The target is BioD, the ATP-dependent dethiobiotin synthetase of Clostridium perfringens, an enzyme of biotin synthesis. The site spans several loops and neighboring helices, mixing charged side chains with hydrophobic ones.

Target sequence: MEKGVYIIGTSTDIGKTFISGLILKKLREEGRNAGYYKAVLSGAIKDKKGLIPLDCEEVMEISGLKESYENMVSYILENPYSPHLASEVEEVSISMEKIKKDYKSVRDKYDFILCEGSGGIVCPISFSEKKLMLEDIIKEFNLPIILVSNSGLGAINHTVLTVSYLRNLGLKVKGIILNKFNKSDIIHRDNKKIIKELTGVNNISTVPKIEDIEKYDLNELNEVLYGI

The starting design is a 77-residue helical minibinder: MDASDRAALLEFARLIDELAASLESDDDDDDDEDELRKEARKAYRTAKWHIAGEDPSAERRFASLEVRFRRVFSAHA

Predicted complex (target, then binder):
């Protein structure tokens, strides 16, 4: 049994959080003791009782996971900037040691962990005194990667370059999810074919534009979750 | 953008306007305001999902709404 996966996007705002929620929903409905982890979350919304990490709310709402924010995220930042800038502005020192400790706590509670990245793969986490990149965290956790990409314009370029970057780092790309996939669109179908050919990644799932999550067949994710 | 994308953006915009109006009313119940803020966060997430990975003009429209949302929502904090 795999211990977890890291969800990475080809870019920011590609739908990683929604996809993370769907994967967790599937695994939990199959009876898995599956949890969620995100190292750094920026853009949390200020409320009476503190910062609300909207990604955590979304994941819990979709998946049925019940957890406290502090057990899901190591660093919750308010400013909607890239992690390195948000942490610098807010004078928060991001520590790999805290990330490792928090991840271990999640590992002690859950048998499978869905880790969600920030932004795309080239993502500075801290860039002040010491450089910390998202890739450093991914390497530390040593989890297989599921890459989320769009299905339309630019998908071939963004996906192939991202896979190439990951492989040059020695990281395993387990599978690809093509988001907002329209089976009636010849461009989307061709993009899927070409991405498979150029990357050699055989485990490719598609997710359409979903209006009602309860009507989506979660078995559409079987390809990307093969062997999990 | 299709019709469902536009509807999601319009619903988000509507709830931002309701939050802004709530700031100007002294009579709002705290429980009603809490429910409005929860609805607004849900509309935010729904709109964001609809425009994720779509065309740049949809992203710009959402970005404009997001700026308003953050300003108005934080004013209630």
């Amino acid at each position: 049994m795999e211990k977890g996966v890291y969800i990475i996007g080809t870019s920011t705002d590609i739908g990683k959080t929604f996809i993370s929620g769907l994967i967790l929903k599937k695994l939990r409905e199959e009876g898995r003791n599956a949890g969620y982890y995100k190292a750094v979350l920026s853009g949390a919304i200020k409320d009476k009782k503190g910062l609300i990490p909207l990604d955590c709310e979304e994941v819990m709402e979709i998946s049925g996971l019940k957890e406290s924010y502090e057990n899901m995220v190591s660093y919750i930042l308010e400013n909607p900037y890239s992690p390195h800038l948000a942490s610098e502005v807010e004078e928060v020192s991001i520590s790999m040691e805290k990330i490792k400790k928090d991840y271990k706590s999640v590992r002690d509670k859950y048998d499978f962990i869905l880790c969600e990245g920030s932004g795309g793969i080239v993502c500075p986490i801290s860039f002040s005194e010491k450089k910390l990149m998202l890739e450093d965290i991914i390497k530390e956790f040593n989890l297989p990667i599921i890459l989320v990409s769009n299905s339309g314009l630019g998908a071939i370029n963004h996906t192939v370059l991202t896979v190439s970057y990951l492989r040059n780092l020695g990281l395993k790309v387990k599978g690809i999810i093509l988001n907002k996939f329209n089976k009636s669109d010849i461009i989307h179908r061709d993009n899927k074919k070409i991405i498979k050919e150029l990357t050699g990644v055989n485990n490719i799932s598609t997710v359409p534009k979903i209006e009602d999550i309860e009507k989506y067949d979660l078995n559409e994710l079987n390809e990307v979750l093969y062997g999990i | 953008m299709d019709a469902s994308d536009r509807a999601a953006l319009l619903e988000f915009a509507r709830l931002i306007d309701e939050l802004a109006a709530s700031l100007e009313s002294d009579d709002d119940d705290d429980d009603d305001e809490d429910e409005l803020r929860k609805e607004a966060r849900k509309a935010y997430r729904t709109a964001k999902w609809h425009i994720a990975g779509e065309d740049p003009s949809a992203e710009r429209r959402f970005a404009s709404l997001e700026v308003r949302f953050r300003r108005v929502f934080s004013a209630h904090a």

All structures and outcomes here are predicted by computer, and none is measured. Each candidate mutates the best binder so far, the incumbent, which stays unless outranked.

## Positions 45 and 50

What happens with Arg45Gln and His50Leu, both in the binder's second helix? The candidate scores about level with the starting design. Gln45 trades salt bridges to target Glu57 and Glu61 for a hydrogen bond to the target's Leu54 backbone. Leu50 gives up a backbone hydrogen bond to target Lys180 and rests against target Lys209. The losses and gains may cancel.

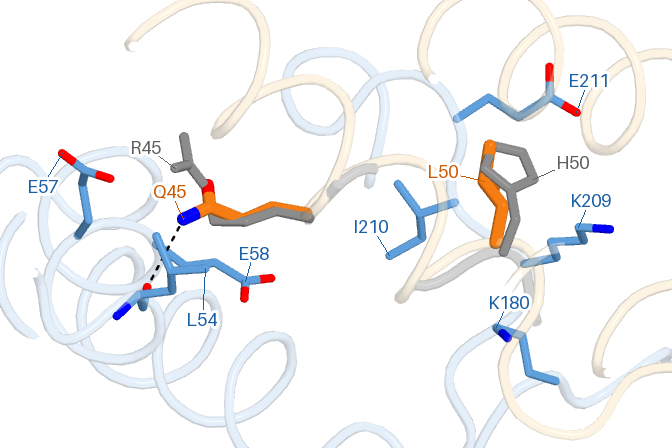
Arg45Gln and His50Leu near target Leu54, Glu57 and Lys209, with old side chains gray, new ones orange and target residues blue. Here and below, any dashes link polar atoms that lie close in one sampled model; the text counts only contacts that most of the models share.

## Positions 49 and 73

How do Trp49Tyr and Phe73Ser fare? They rank higher and become the incumbent. Tyr49 preserves tryptophan's packing on target Phe18 and its hydrogen bond to the target's Ile210 backbone, while exchanging contact with target Asn179 for Lys209. In the third helix, Ser73 replaces phenylalanine's packing along the target's Ile45–Asp47 loop with a hydrogen bond to that loop's Lys46 backbone. Either mutation could be responsible.

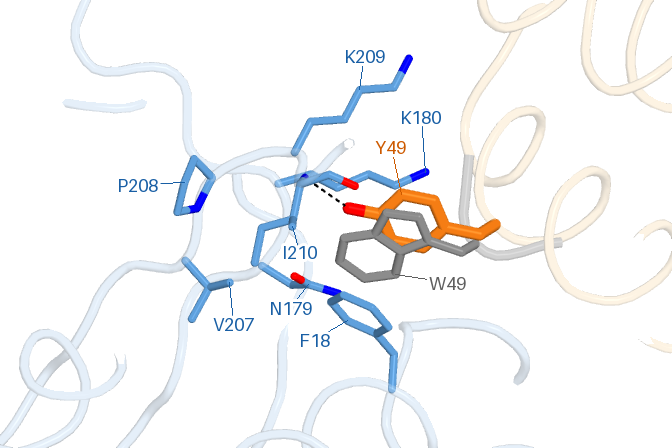
Trp49Tyr with target Phe18, Lys180, Lys209 and Ile210.

## Positions 44 and 77

Do Tyr44Phe and Ala77Pro change the ranking? Not appreciably. Phe44 still lies against target Leu54 and also reaches target Ile45, so the hydroxyl seems dispensable. At the binder's tip, Pro77 loses alanine's contacts with target Lys46 and Asp47.

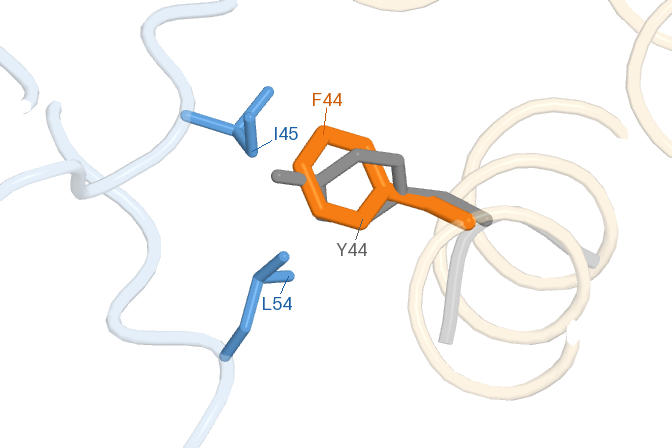
Tyr44Phe with target Ile45 and Leu54.

## Positions 45 and 49

What comes of Arg45Leu with Tyr49Phe? This candidate scores far below the incumbent. Leu45 keeps its packing but cannot form salt bridges to target Glu57 and Glu61. Phe49, lacking a hydroxyl, loses the hydrogen bond to target Ile210 and the contact with target Lys209. Since Gln45 is tolerated without those bridges, the hydroxyl is a plausible factor, though leucine may also suit the acidic surroundings poorly.

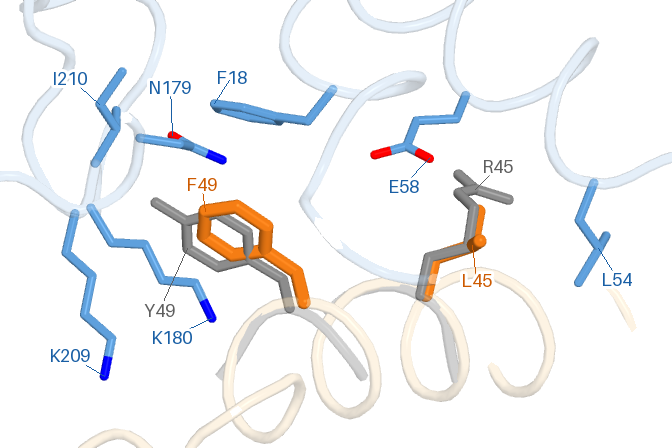
Arg45Leu and Tyr49Phe with target Phe18, Leu54, Glu58 and Ile210.

## Positions 5 and 74

Where do Asp5Thr and Ser74Asp land? They rank alongside the incumbent. In the first helix, Thr5 drops a salt bridge to target Lys209, which binder Ser4 now hydrogen-bonds. Asp74 stays against target Lys46 but loses their backbone hydrogen bond and nears the like charge of target Glu78. Together, these changes appear to cost little.

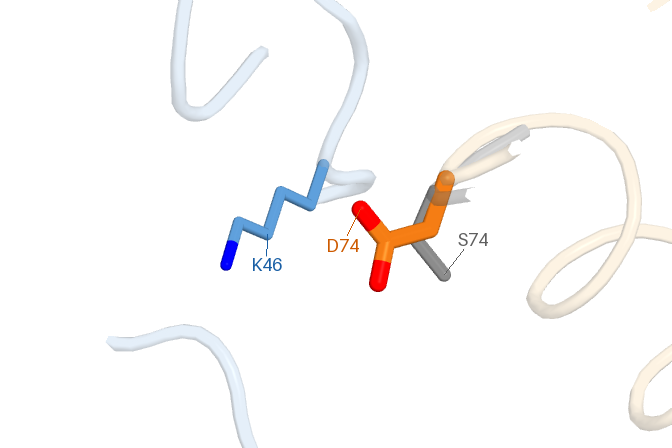
Ser74Asp beside target Lys46.

## Positions 50 and 52

What is the effect of His50Glu and Ala52Glu? The design ranks far lower. Glu50 gains a salt bridge to target Lys209, and Glu52, in the loop after the second helix, hydrogen-bonds to the target's Gly15 backbone. However, Glu52 also presses against negatively charged target Asp13, and binder Arg41 and Arg45 both lose their bridges to target Glu57. Repulsion and a shifted helix may outweigh the new bonds.

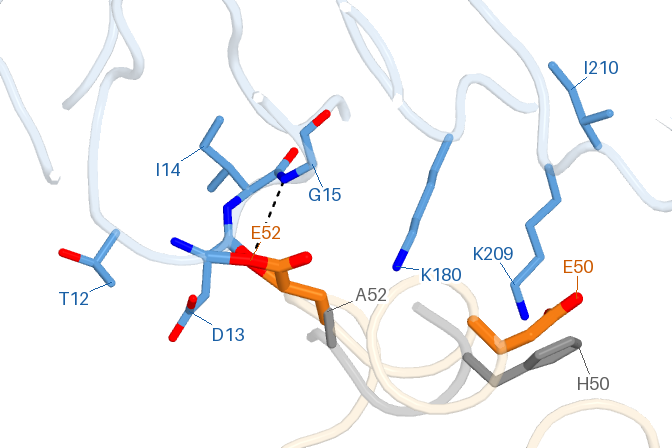
His50Glu and Ala52Glu with target Asp13, Gly15 and Lys209.

## Positions 48 and 77

How does the binder respond to Lys48Glu and Ala77Leu? Its rank is essentially unchanged. Glu48 turns a salt bridge with target Asp13 into a pairing of like charges, while Leu77 extends its packing to target Lys48. Binder Arg45 switches to different acidic partners. The extra packing may compensate, or the bridge may matter little.

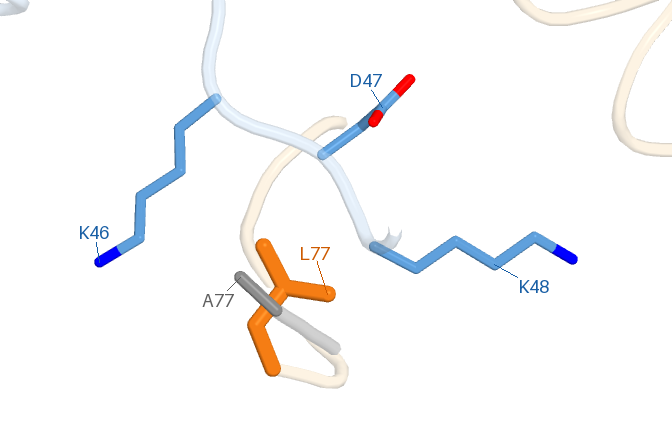
Ala77Leu along target Lys46, Asp47 and Lys48.

## Positions 33 and 73

What about Glu33Gln and Ser73Asp? The pair scores below the incumbent. Neutral Gln33, in the second helix, loses a salt bridge to target Lys48. Asp73 gives up serine's hydrogen bond to the target's Lys46 backbone and sits against target Asp47, probably an awkward neighbor for another acid.

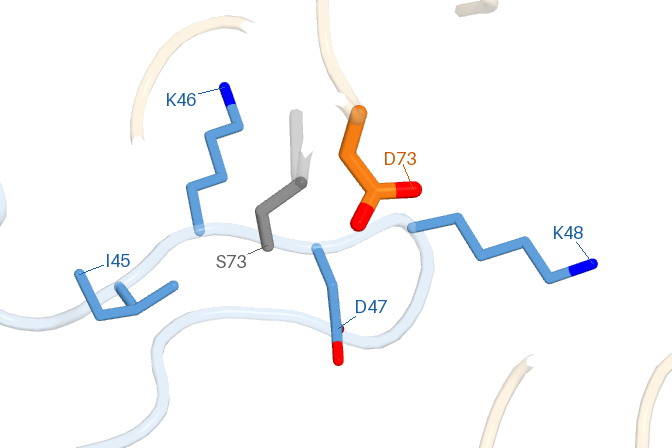
Ser73Asp near target Lys46 and Asp47.

## Positions 34 and 73

How do Asp34Glu and Ser73Lys compare with the incumbent? They rank lower. Glu34 keeps the charge, yet the longer side chain loses the salt bridge to target Lys49. Lys73 forms a bridge to target Asp47 but sacrifices the hydrogen bond to target Lys46, and binder Ser74 no longer packs there. With either charge at 73 appearing in a lower-ranked candidate, small size and backbone bonding may count for more.

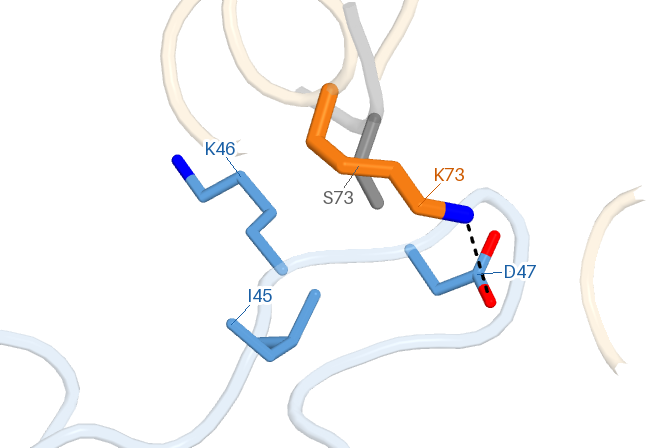
Ser73Lys with target Ile45, Lys46 and Asp47.

## Positions 41 and 52

Do Arg41His and Ala52Tyr make a difference? The result is close to a tie. His41 loses salt bridges to target Asp47 and Glu57, but hydrogen-bonds to the former and remains packed on target Ile52 and Leu54. Tyr52 adds contact with target Asp13 and Ile14, suggesting there is room for bulk.

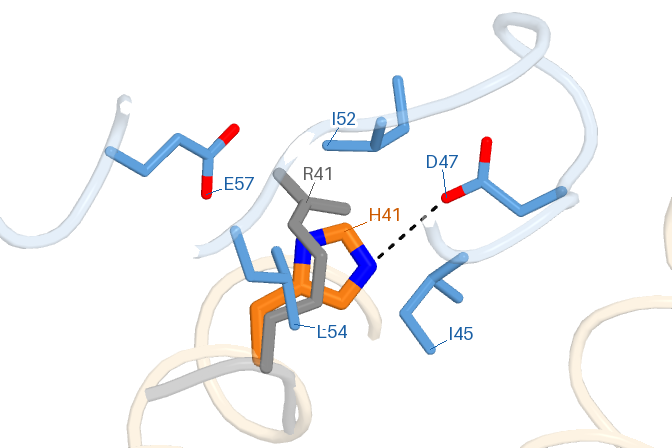
Arg41His among target Asp47, Ile52, Leu54 and Glu57.

## Positions 2 and 37

What follows from Asp2Asn and Arg37Ser? The candidate scores much like the incumbent. Asn2, near the binder's start, loses a salt bridge to target Lys209, and short Ser37 only grazes target Asp47, which arginine leans on. Both contacts look expendable.

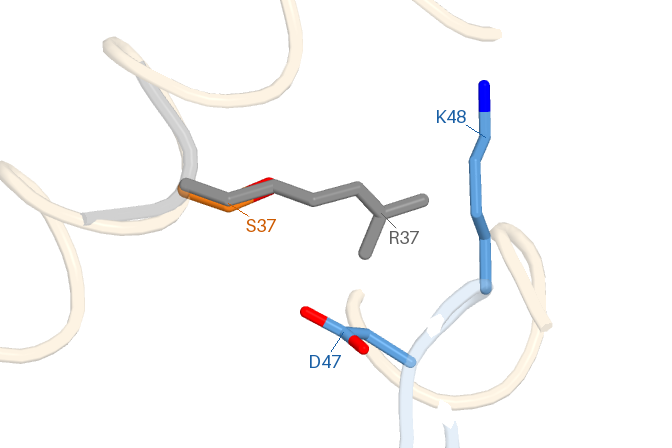
Arg37Ser near target Asp47 and Lys48.

## Positions 42 and 70

Where does Lys42Tyr with Arg70Leu rank? Far lower than the incumbent. Tyr42 loses lysine's salt bridge and packing with target Glu61. In the third helix, Arg70 hydrogen-bonds to the backbone of target Gly43 and Ala44 and packs against target Ile45 and Pro80. Leucine, shorter and nonpolar, merely brushes Ile45. Two anchors go at once, so their shares are unclear.

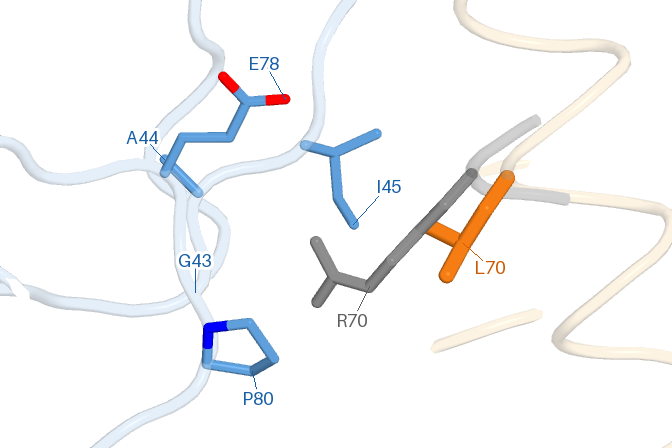
Arg70Leu with target Gly43, Ala44, Ile45 and Pro80.

## Positions 37 and 52

Is anything changed by Arg37Lys and Ala52Leu? The ranking holds about steady. Lys37 forms a salt bridge to target Asp47 as binder Arg41 loses its own, perhaps an even swap. Leu52 adds contact with target Asp13 and retains the backbone hydrogen bond to target Lys180, which does not require a particular side chain.

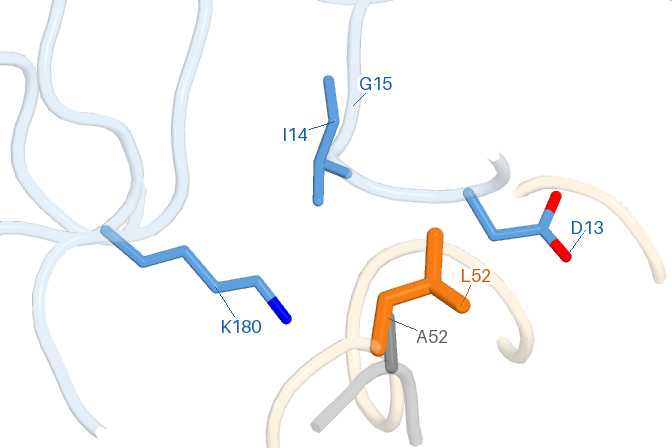
Ala52Leu near target Asp13 and Lys180.

## Positions 33 and 70

How do Glu33Asp and Arg70Ile turn out? They score below the incumbent. Asp33, shorter than glutamate, loses the salt bridge to target Lys48. Like leucine, Ile70 cannot bond to the target's backbone and hardly reaches target Ile45. Arginine's length and hydrogen-bond donors probably matter, although neither replacement is tested alone.

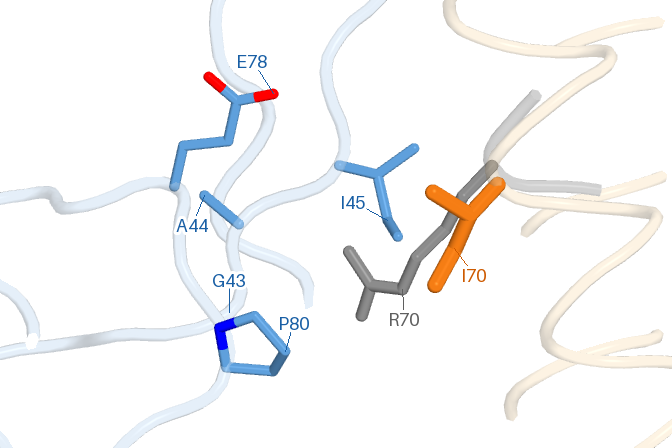
Arg70Ile with target Gly43, Ala44, Ile45 and Pro80.

## Positions 4 and 41

What do Ser4Tyr and Arg41Asn bring? A candidate that ranks lower. Tyr4 gains a hydrogen bond and packing with target Glu211. Asn41, however, touches only target Leu54, losing target Ile52 and the salt bridges to Asp47 and Glu57. The tolerated histidine keeps contact with Ile52 and Asp47, so reach may matter more here than charge.

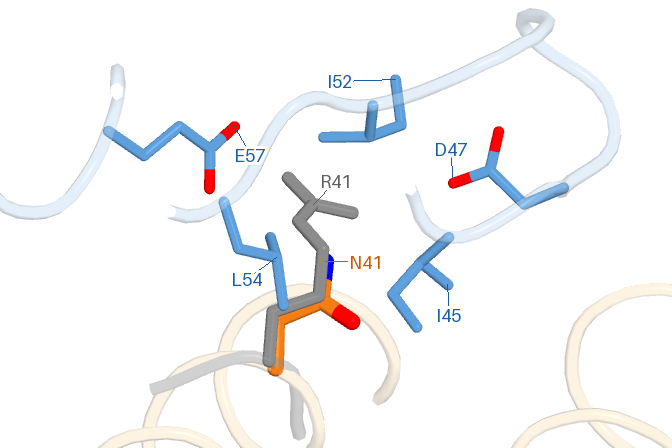
Arg41Asn among target Asp47, Ile52, Leu54 and Glu57.

## Positions 49 and 77

How does Tyr49Leu do alongside Ala77Pro? The combination scores below the incumbent. Leu49 still meets target Phe18 and Lys180, but loses the hydrogen bond to target Ile210 and the packing on Lys209. Pro77 again leaves target Lys46 and Asp47. Because that proline is tolerated earlier, Leu49 is the likelier cause.

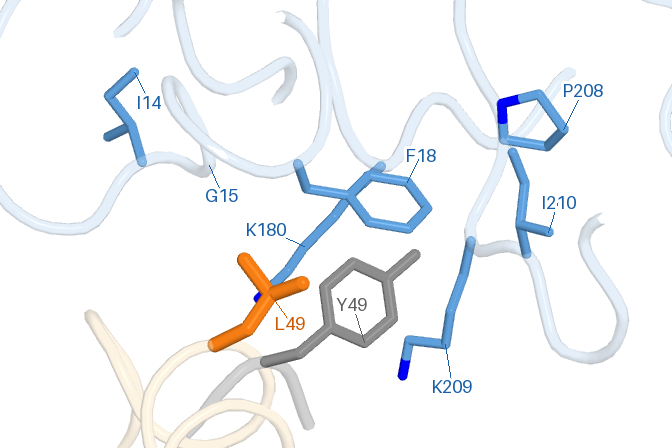
Tyr49Leu with target Phe18, Lys180, Lys209 and Ile210.

## Positions 44 and 50

What results from Tyr44Phe with His50Arg? The candidate ranks higher and takes over as incumbent. Phe44 packs on target Leu54 as tyrosine does. Arg50 stays against target Lys209 despite their like charges, adding a backbone hydrogen bond to it and a salt bridge to target Glu211. Binder Glu54 also gains a bridge to Lys209. Given Phe44's earlier tie, arginine probably drives the gain, though it is not isolated.

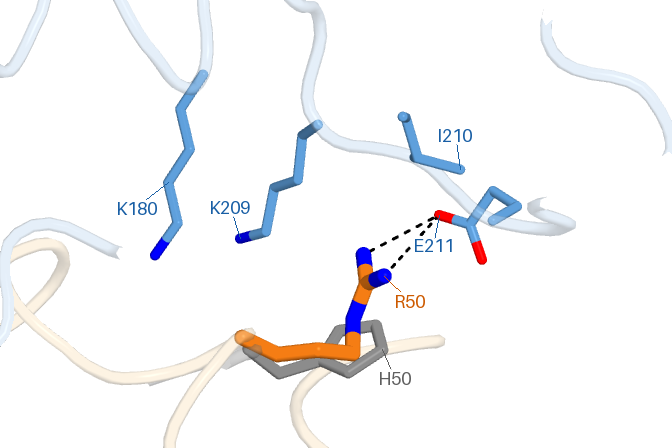
His50Arg with target Lys209, Ile210 and Glu211.

## Positions 42 and 54

How do Lys42Arg and Glu54Lys perform? They rank lower than the incumbent. Arg42 keeps the salt bridge to target Glu61, though not the packing. In the binder's loop, Lys54 replaces bridges to target Lys180 and Lys209 with a positive charge near the latter, and binder Arg50 loses its backbone hydrogen bond there. The charge reversal is the more likely cause.

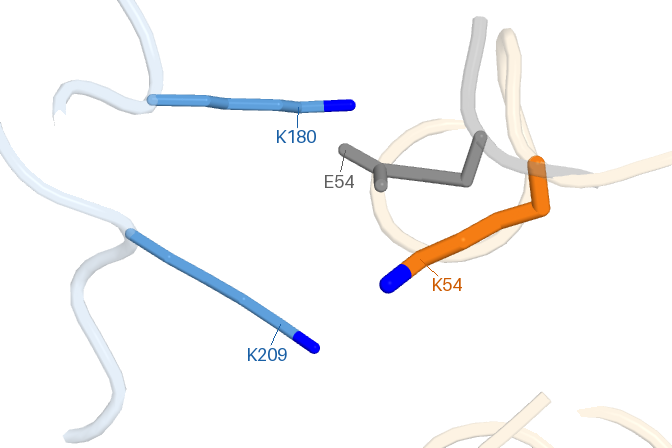
Glu54Lys near target Lys180 and Lys209.

## What the predictions favor

The best design carries Trp49Tyr, Phe73Ser, Tyr44Phe and His50Arg, and scores far above the start, with a confidently predicted interface.

Final sequence: MDASDRAALLEFARLIDELAASLESDDDDDDDEDELRKEARKAFRTAKYRIAGEDPSAERRFASLEVRFRRVSSAHA

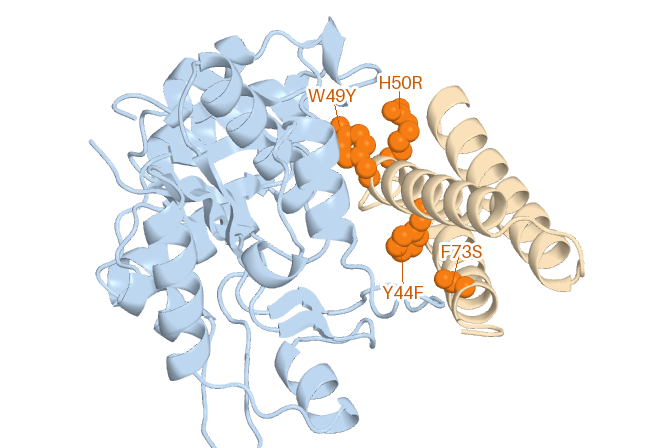
The final complex, with the target pale blue, the binder pale orange and side chains that differ from the start as orange spheres.

Because mutations come in pairs, each preference is an inference. The predictions favor a ring at binder position 49 that both packs on target Phe18 and donates a hydrogen bond to the target's Ile210 backbone, as tyrosine does. Nearby, they favor Arg50 reaching target Glu211, and Glu54 between target Lys180 and Lys209.

Along the target's Gly43–Lys49 loop, they favor backbone hydrogen bonds from a long Arg70 and a small Ser73, with binder Glu33 and Asp34 meeting the loop's lysines. Position 41 appears to need enough reach for target Asp47 and Ile52, and position 44 suits an aromatic ring against target Leu54. Facing target Glu57 and Glu61, the predictions support a polar residue at 45 and lysine at 42.

Binder positions 2, 5, 37 and 77 look permissive. The substitutions to avoid are purely hydrophobic side chains at 49 or 70, charges at 73, a positive charge at 54, and acids together at 50 and 52.